Interviewer: The target is a hemerythrin-like domain-containing protein from Bacillaceae: MNFNSPCSGAFGDPKEINYSAPLKQLIDEHPSLLAKMAEFNQMVETFEEDNTTDWTKAVNELHDKITTFITELEPHSNREEDVLFEMMVKYIGRDGGPIAVMEYEHSTAKLNLKQFMDKVSVIKEENKEVSKEEAFSLFHHLKIVYITLTDHFMKEENILFPMAEQMLSDEEKQELIIQFEKIK

The starting minibinder is: NYLKELFKRARDALKRAADKVDDEFIAMFGYTKESFKKFLDKLVDEANEPNARYTIKTFLFYIKEFYKERPNEELKELYKELEEELKKQ

Folding the sequences together gives this model.
């Protein structure tokens, strides 16, 4: 009975959606990014709790982790910004709705990543020692990234990707596939 | 015309539904109650024959989400009417 019949109510939920290939691709990219964010957030929490932390070493270790994270994040976010969000604007506009929130969160995360990376690069180039106060300021950038992008991915999976799957035509979904292949 | 009047009915029903849900629900979509109502007005005002399918699909989405949050027979009937209009696009 339930094997081949509709089991959901009149309005299915996001977990029951069979996503088309391009939206499934974006969803499948989230677990690795989430795992990396959980890792650097845990490192920050551990460093903050230990008064014997070597602040310069801690910041350098995080710089390595964030470099790898940015390399994975950028093609994912560019697929969203340059292709998916632009298509969705035709349906729901850019101002004051889901796309405005998505773009703001991308901008917030990217700004904080850039500020962390730029400041640490100067520290490393100049062989400077990092004070506890400087380290906590740098950690704050990463906490903002973690909170912002964790909530962001949840909103995408619960709101935007179901919206895109329901609204976009088969032709628009094929265009997503084509354009995503151009972004590496 | 009929399609424009259907969009106005959908807008007005969603405005009423927006008054009955928590601010946190609407904030999930990036709106306040007031900015959502303004979006709905703009959606109807900008609707035309070339873009009607975008407008219909946007209404179908929000009607479905508001119905899930707070079931409402008016939204259920509008959903059916909008689905029938989508088939004509």
């Amino acid at each position: 009975m339930n094997f081949n019949s509709p089991c959901s109510g009149a309005f299915g939920d996001p977990k029951e959606i069979n996503y088309s290939a391009p939206l499934k691709q974006l969803i499948d990219e989230h677990p690795s990014l989430l795992a990396k964010m959980a890792e650097f957030n845990q490192m920050v929490e551990t460093f903050e709790e230990d008064n014997t932390t070597d602040w310069t070493k801690a910041v350098n270790e995080l710089h390595d982790k964030i470099t790898t994270f940015i390399t994975e994040l950028e093609p994912h976010s560019n697929r969203e910004e340059d292709v998916l969000f632009e298509m969705m604007v035709k349906y729901i506009g850019r101002d004051g709705g889901p796309i405005a929130v998505m773009e703001y969160e991308h901008s917030t995360a990217k700004l904080n990543l850039k500020q962390f990376m730029d400041k640490v690069s100067v520290i490393k180039e100049e062989n400077k020692e990092v004070s506890k106060e400087e380290a906590f300021s740098l950690f704050h950038h990463l906490k903002i990234v973690y909170i912002t992008l964790t909530d962001h991915f949840m909103k995408e999976e619960n709101i935007l990707f179901p919206m895109a799957e329901q609204m976009l035509s088969d032709e628009e979904k094929q265009e997503l596939i084509i354009q995503f292949e151009k972004i590496k | 015309n009929y399609l424009k009047e259907l969009f106005k009915r959908a807008r007005d029903a969603l405005k009423r539904a927006a008054d009955k849900v928590d601010d946190e629900f609407i904030a999930m979509f990036g709106y306040t109650k007031e900015s959502f109502k303004k979006f709905l007005d703009k959606l109807v005002d900008e609707a035309n024959e070339p873009n009607a399918r975008y407008t219909i699909k946007t209404f179908l989405f929000y009607i479905k989400e508001f119905y899930k949050e707070r079931p409402n027979e008016e939204l259920k009937e509008l959903y059916k009417e909008l689905e029938e209009e989508l088939k004509k696009q």

Designer: All structures and binding effects here are computed predictions, presumably reasonable but not measured.

Interviewer: In binder helix 4, Y54 touches target K90 and Y91, while F61 touches target M163, Q166 and M167. What do Y54V and F61L do to affinity?

Designer: They sharply reduce predicted affinity. V54 loses target K90 and L61 loses target Q166. Smaller side chains probably cover this surface less well, though either could be responsible.

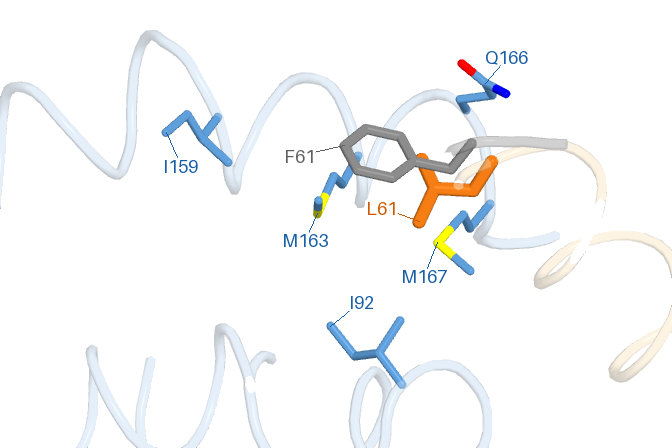
F61L, old side chain gray and new orange, with target M163, Q166 and M167 in blue. Throughout, dashed lines are the polar contacts of just the one model drawn; only those that persist from model to model count as bonds in the text.

Interviewer: Binder F39, in helix 3, meets target I92, and K64, in helix 4, meets target F11. Are F39L and K64Y harmful or helpful?

Designer: Very harmful, the prediction suggests. The binder cannot be placed reliably, so no contacts explain why.

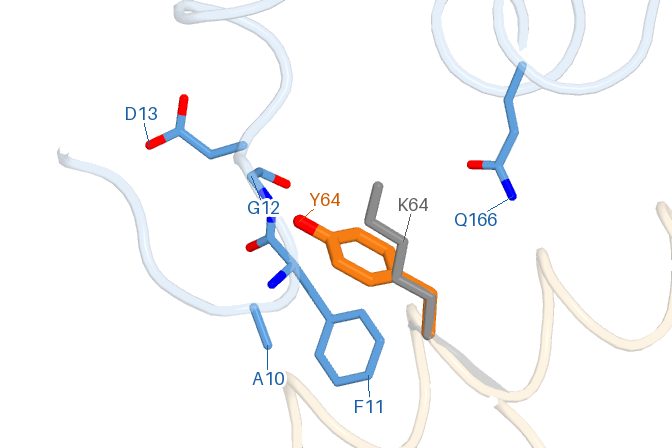
K64Y overlaid on the parent's pose, near target A10, F11 and G12.

Interviewer: In binder helix 4, K57 touches target Y91 and M167, hydrogen-bonding to the latter's backbone, while K68 grazes target G12. Would K57D with K68L disrupt binding?

Designer: Yes, predicted binding is severely disrupted, and the pose is uncertain. Aspartate's side chain cannot donate lysine's hydrogen bond, which may contribute.

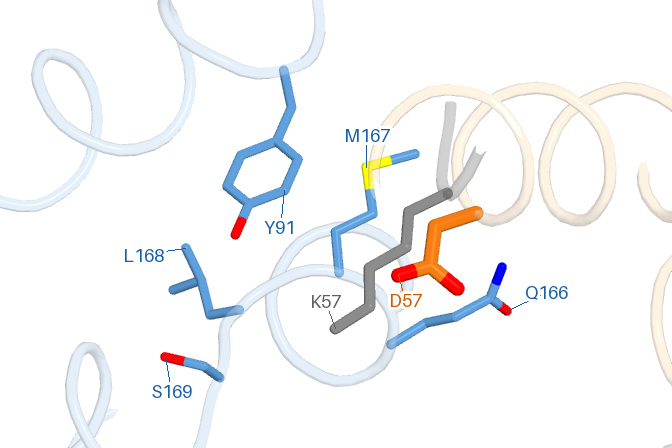
K57D beside target Y91 and M167.

Interviewer: On the same helix, R53 hydrogen-bonds to target Y91 and L60 brushes target Q166. Do R53Y and L60T disrupt association?

Designer: No, modelled association is about the same, and the parent sequence stays. Y53 rests against target Y91, T60 has no lasting contact, and the binder shifts, losing its K57 hydrogen bond. The new ring contact may compensate.

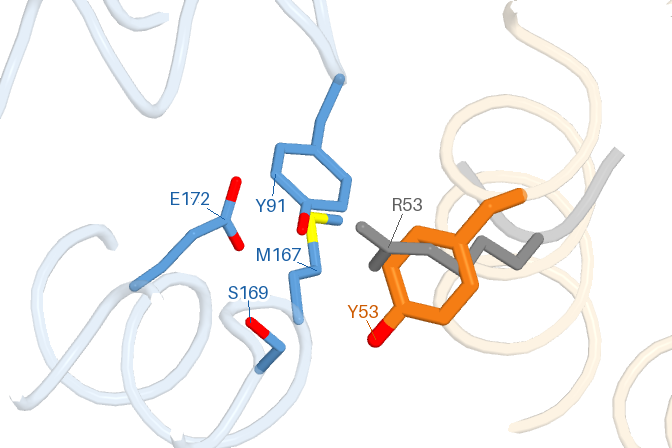
R53Y near target Y91 and M167.

Interviewer: R53E replaces that same partner of target Y91, and Y67K replaces a helix 4 ring touching target F11. A help, a hindrance, or neither?

Designer: A major predicted hindrance. No dependable pose emerges, so the cause remains unclear.

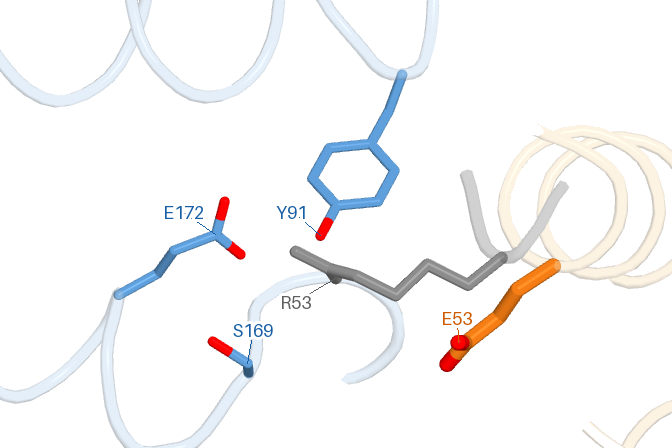
R53E near target Y91 and E172.

Interviewer: Binder Y54 lies against target K90 and Y91, and binder K68 skims target G12. Do Y54W and K68T hurt binding?

Designer: Yes, they are expected to hurt badly, and the placement is unresolved. Tryptophan might be too bulky, but this variant cannot separate the replacements.

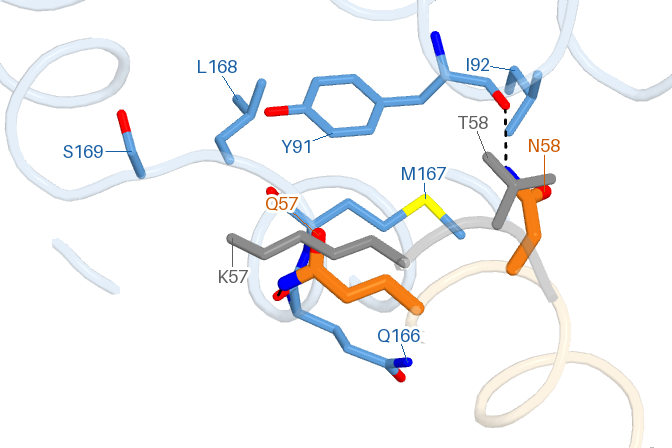
K57Q and T58N near target Y91, Q166 and M167.

Interviewer: What do Y54W and K68T do to affinity?

Designer: I need to correct the order here: K57Q and T58N come before that variant. In helix 4, K57 and T58 both touch target M167, and they hydrogen-bond to the backbones of target M167 and Y91 respectively. This pair reduces predicted affinity. Q57 bonds to target Q166 instead, while N58 keeps its bond but loses target M167, so poorer nonpolar packing may be responsible. Y54W with K68T follows, made on the unchanged parent sequence, and reduces predicted affinity greatly.

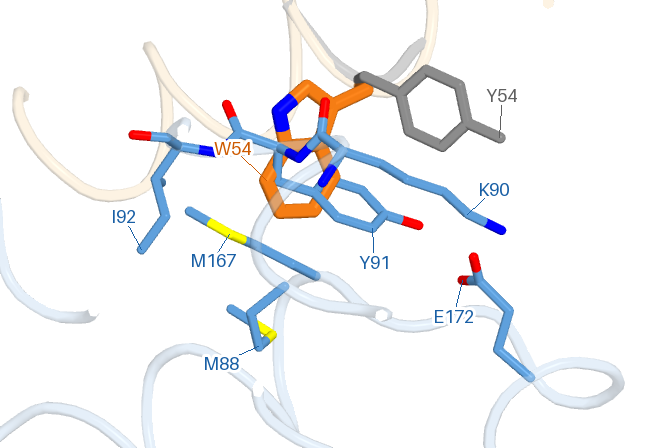
Y54W overlaid on the parent's pose, near target K90 and Y91.

Interviewer: Binder loop residue Y31 covers target G96, G97 and P98, and binder R53 bonds to target Y91. Do Y31H and R53Y disrupt association?

Designer: Yes, computed association suffers greatly, with no trustworthy pose. R53Y is tolerated alongside L60T, so suspicion falls on histidine, perhaps too small and polar for that patch.

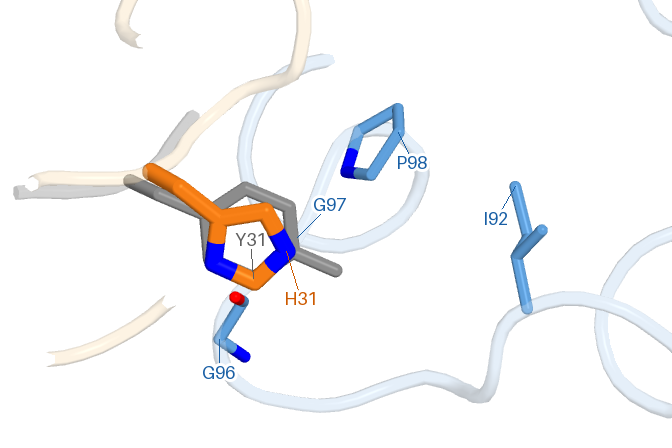
Y31H beside target G96, G97 and P98.

Interviewer: Binder T58 bonds to target Y91's backbone and touches target M167; binder F61 meets target M163, Q166 and M167. What is your verdict on T58V with F61W?

Designer: A predicted help, and both enter the parent sequence. V58 gives up the hydrogen bond but nestles against target Y91, I92 and M167, while W61 additionally reaches target P162. Fuller hydrophobic coverage probably explains the pair's gain.

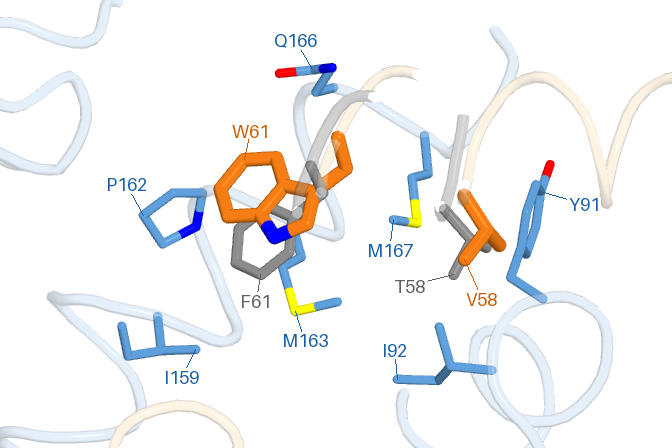
T58V and F61W among target Y91, I92, P162 and M167.

Interviewer: Binder K57 holds target Y91 and M167, while E65, also in helix 4, grazes target F11. Do K57R and E65L hurt binding?

Designer: Yes, predicted binding falls steeply. R57 makes a backbone hydrogen bond to target Q166 but loses lysine's contacts, and L65 finds no steady partner. Positive charge alone may not suffice at 57.

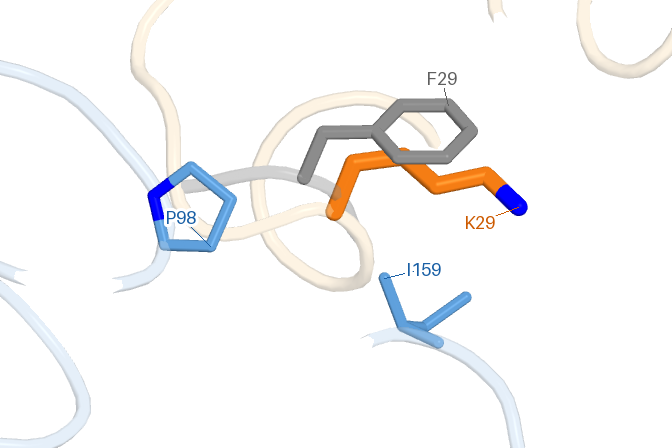
For comparison with a separate variant, F29K near target P98 and I159.

Interviewer: That separate variant precedes K57R and E65L, on the same parent sequence. It pairs F29K, where helix 2 touches target I159, with F39V, at the contact with target I92. What does it do to affinity?

Designer: It greatly reduces predicted affinity and leaves the pose unsettled. Removing both rings plausibly costs hydrophobic contact or destabilizes the binder. Neither that pair nor K57R with E65L is kept.

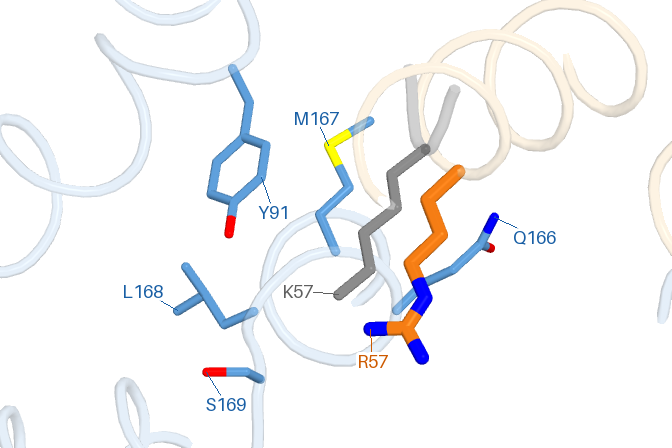
K57R near target Y91, Q166 and M167.

Interviewer: In the current parent sequence, Y54 touches target Y91 and K68 touches target F11. Are Y54R and K68N harmful or helpful?

Designer: Helpful in the prediction, and both are carried forward. R54 lies along target K90 and Y91, while N68 only skims target G12. The pose shifts, bringing binder Y62 onto target M163 and binder Y79 onto target F11, though contacts with target F3 disappear. The gain may reflect this reseating.

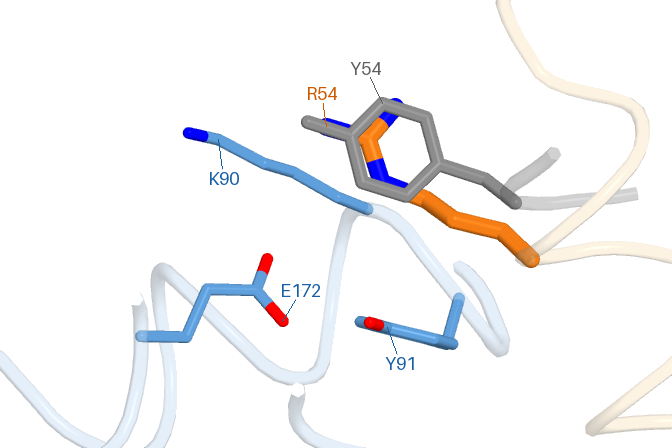
Y54R near target K90, Y91 and E172.

Interviewer: Binder F29 meets target I159, and binder R54 meets target K90 and Y91. Would F29R with R54Y disrupt binding?

Designer: Yes, modelled binding weakens. R29 still reaches target I159, but Y54 loses target K90. That loss, or a charge beside isoleucine, could be responsible.

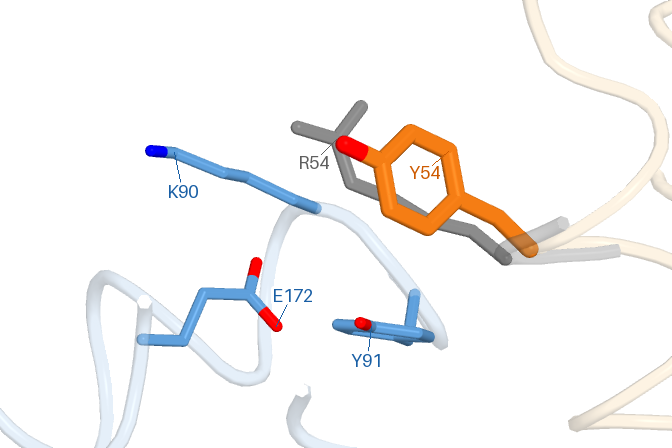
R54Y near target K90 and Y91.

Interviewer: Binder K64 bonds to target G9's backbone and touches target A10 and F11; binder Y67 also touches that F11. Do K64S and Y67I disrupt association?

Designer: No, predicted association is essentially unaffected, and the parent sequence stays. The pose shifts and neither new residue keeps steady contact, suggesting these loop contacts are dispensable in some combinations.

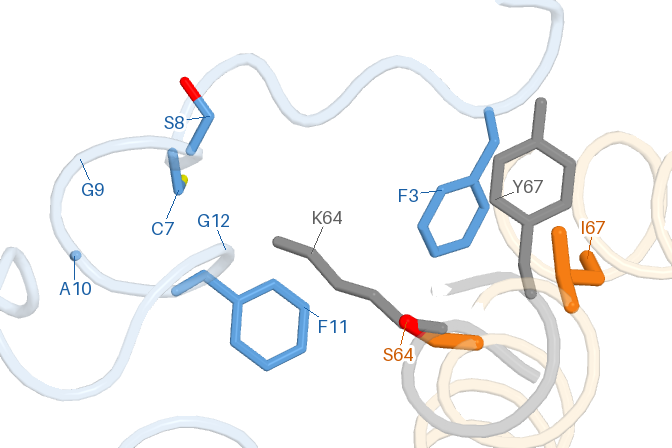
K64S and Y67I near target G9, A10 and F11.

Interviewer: What is your verdict on F29V and Y67E, replacing rings against target I159 and F11 respectively?

Designer: A predicted hindrance. V29 retains target I159, E67 has no stable contact, and binder Y62 leaves target M163. Either the smaller side chain or the added charge may matter.

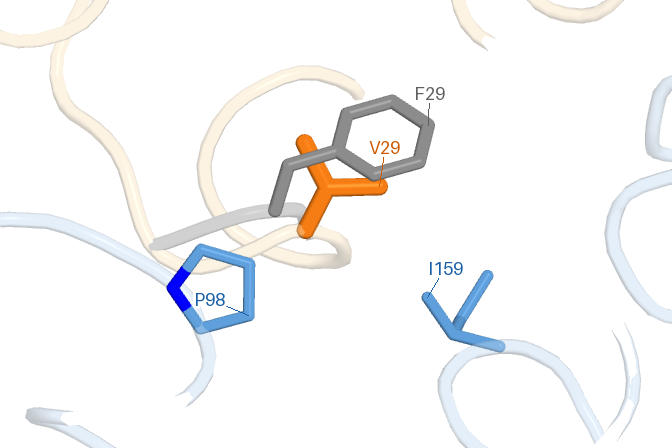
F29V beside target P98 and I159.

Interviewer: Binder F25, in helix 2, has no steady target contact, while binder K64 engages target G9, A10 and F11. Do F25Y and K64A hurt binding?

Designer: Yes, expected binding drops. Y25 stays uninvolved and A64 keeps only target F11. Since the K64S variant tolerates losing more, contacts do not explain this.

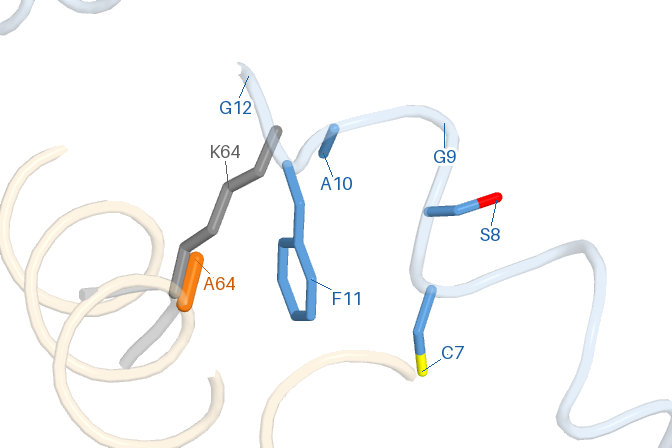
K64A near target G9, A10 and F11.

Interviewer: Which design is best overall?

Designer: The one carrying Y54R, T58V, F61W and K68N, predicted to be far better than the start: NYLKELFKRARDALKRAADKVDDEFIAMFGYTKESFKKFLDKLVDEANEPNARRTIKVFLWYIKEFYNERPNEELKELYKELEEELKKQ

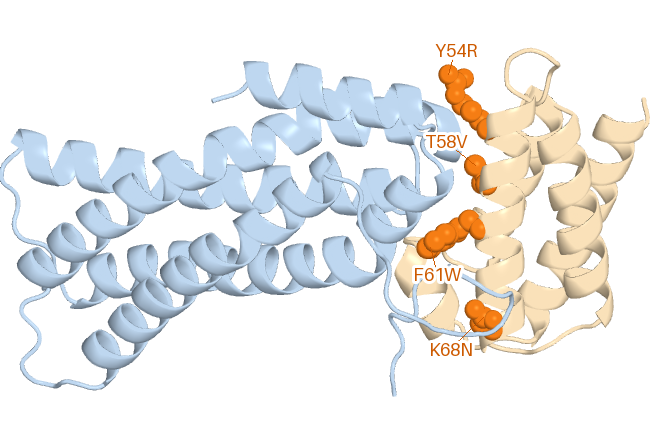
The final complex, target pale blue and binder pale orange, with changed side chains as orange spheres.

Interviewer: What does this target want from a binder?

Designer: The predictions favor hydrophobic coverage of target Y91, I92, P162, M163 and M167 by binder V58 and W61. Beside them, they favor arginine at 54, introduced together with N68, and lysine at 57 bonding to the target backbone. They also favor keeping the binder's aromatics: F29 against target I159, Y31 over target G96 to P98, and F39 against target I92. Binder positions 64 and 67 appear more negotiable.

Variants that shrink 39 or 61, put a charge at 29, or replace K57 all fare worse, so those changes look best avoided, although paired replacements leave individual blame uncertain.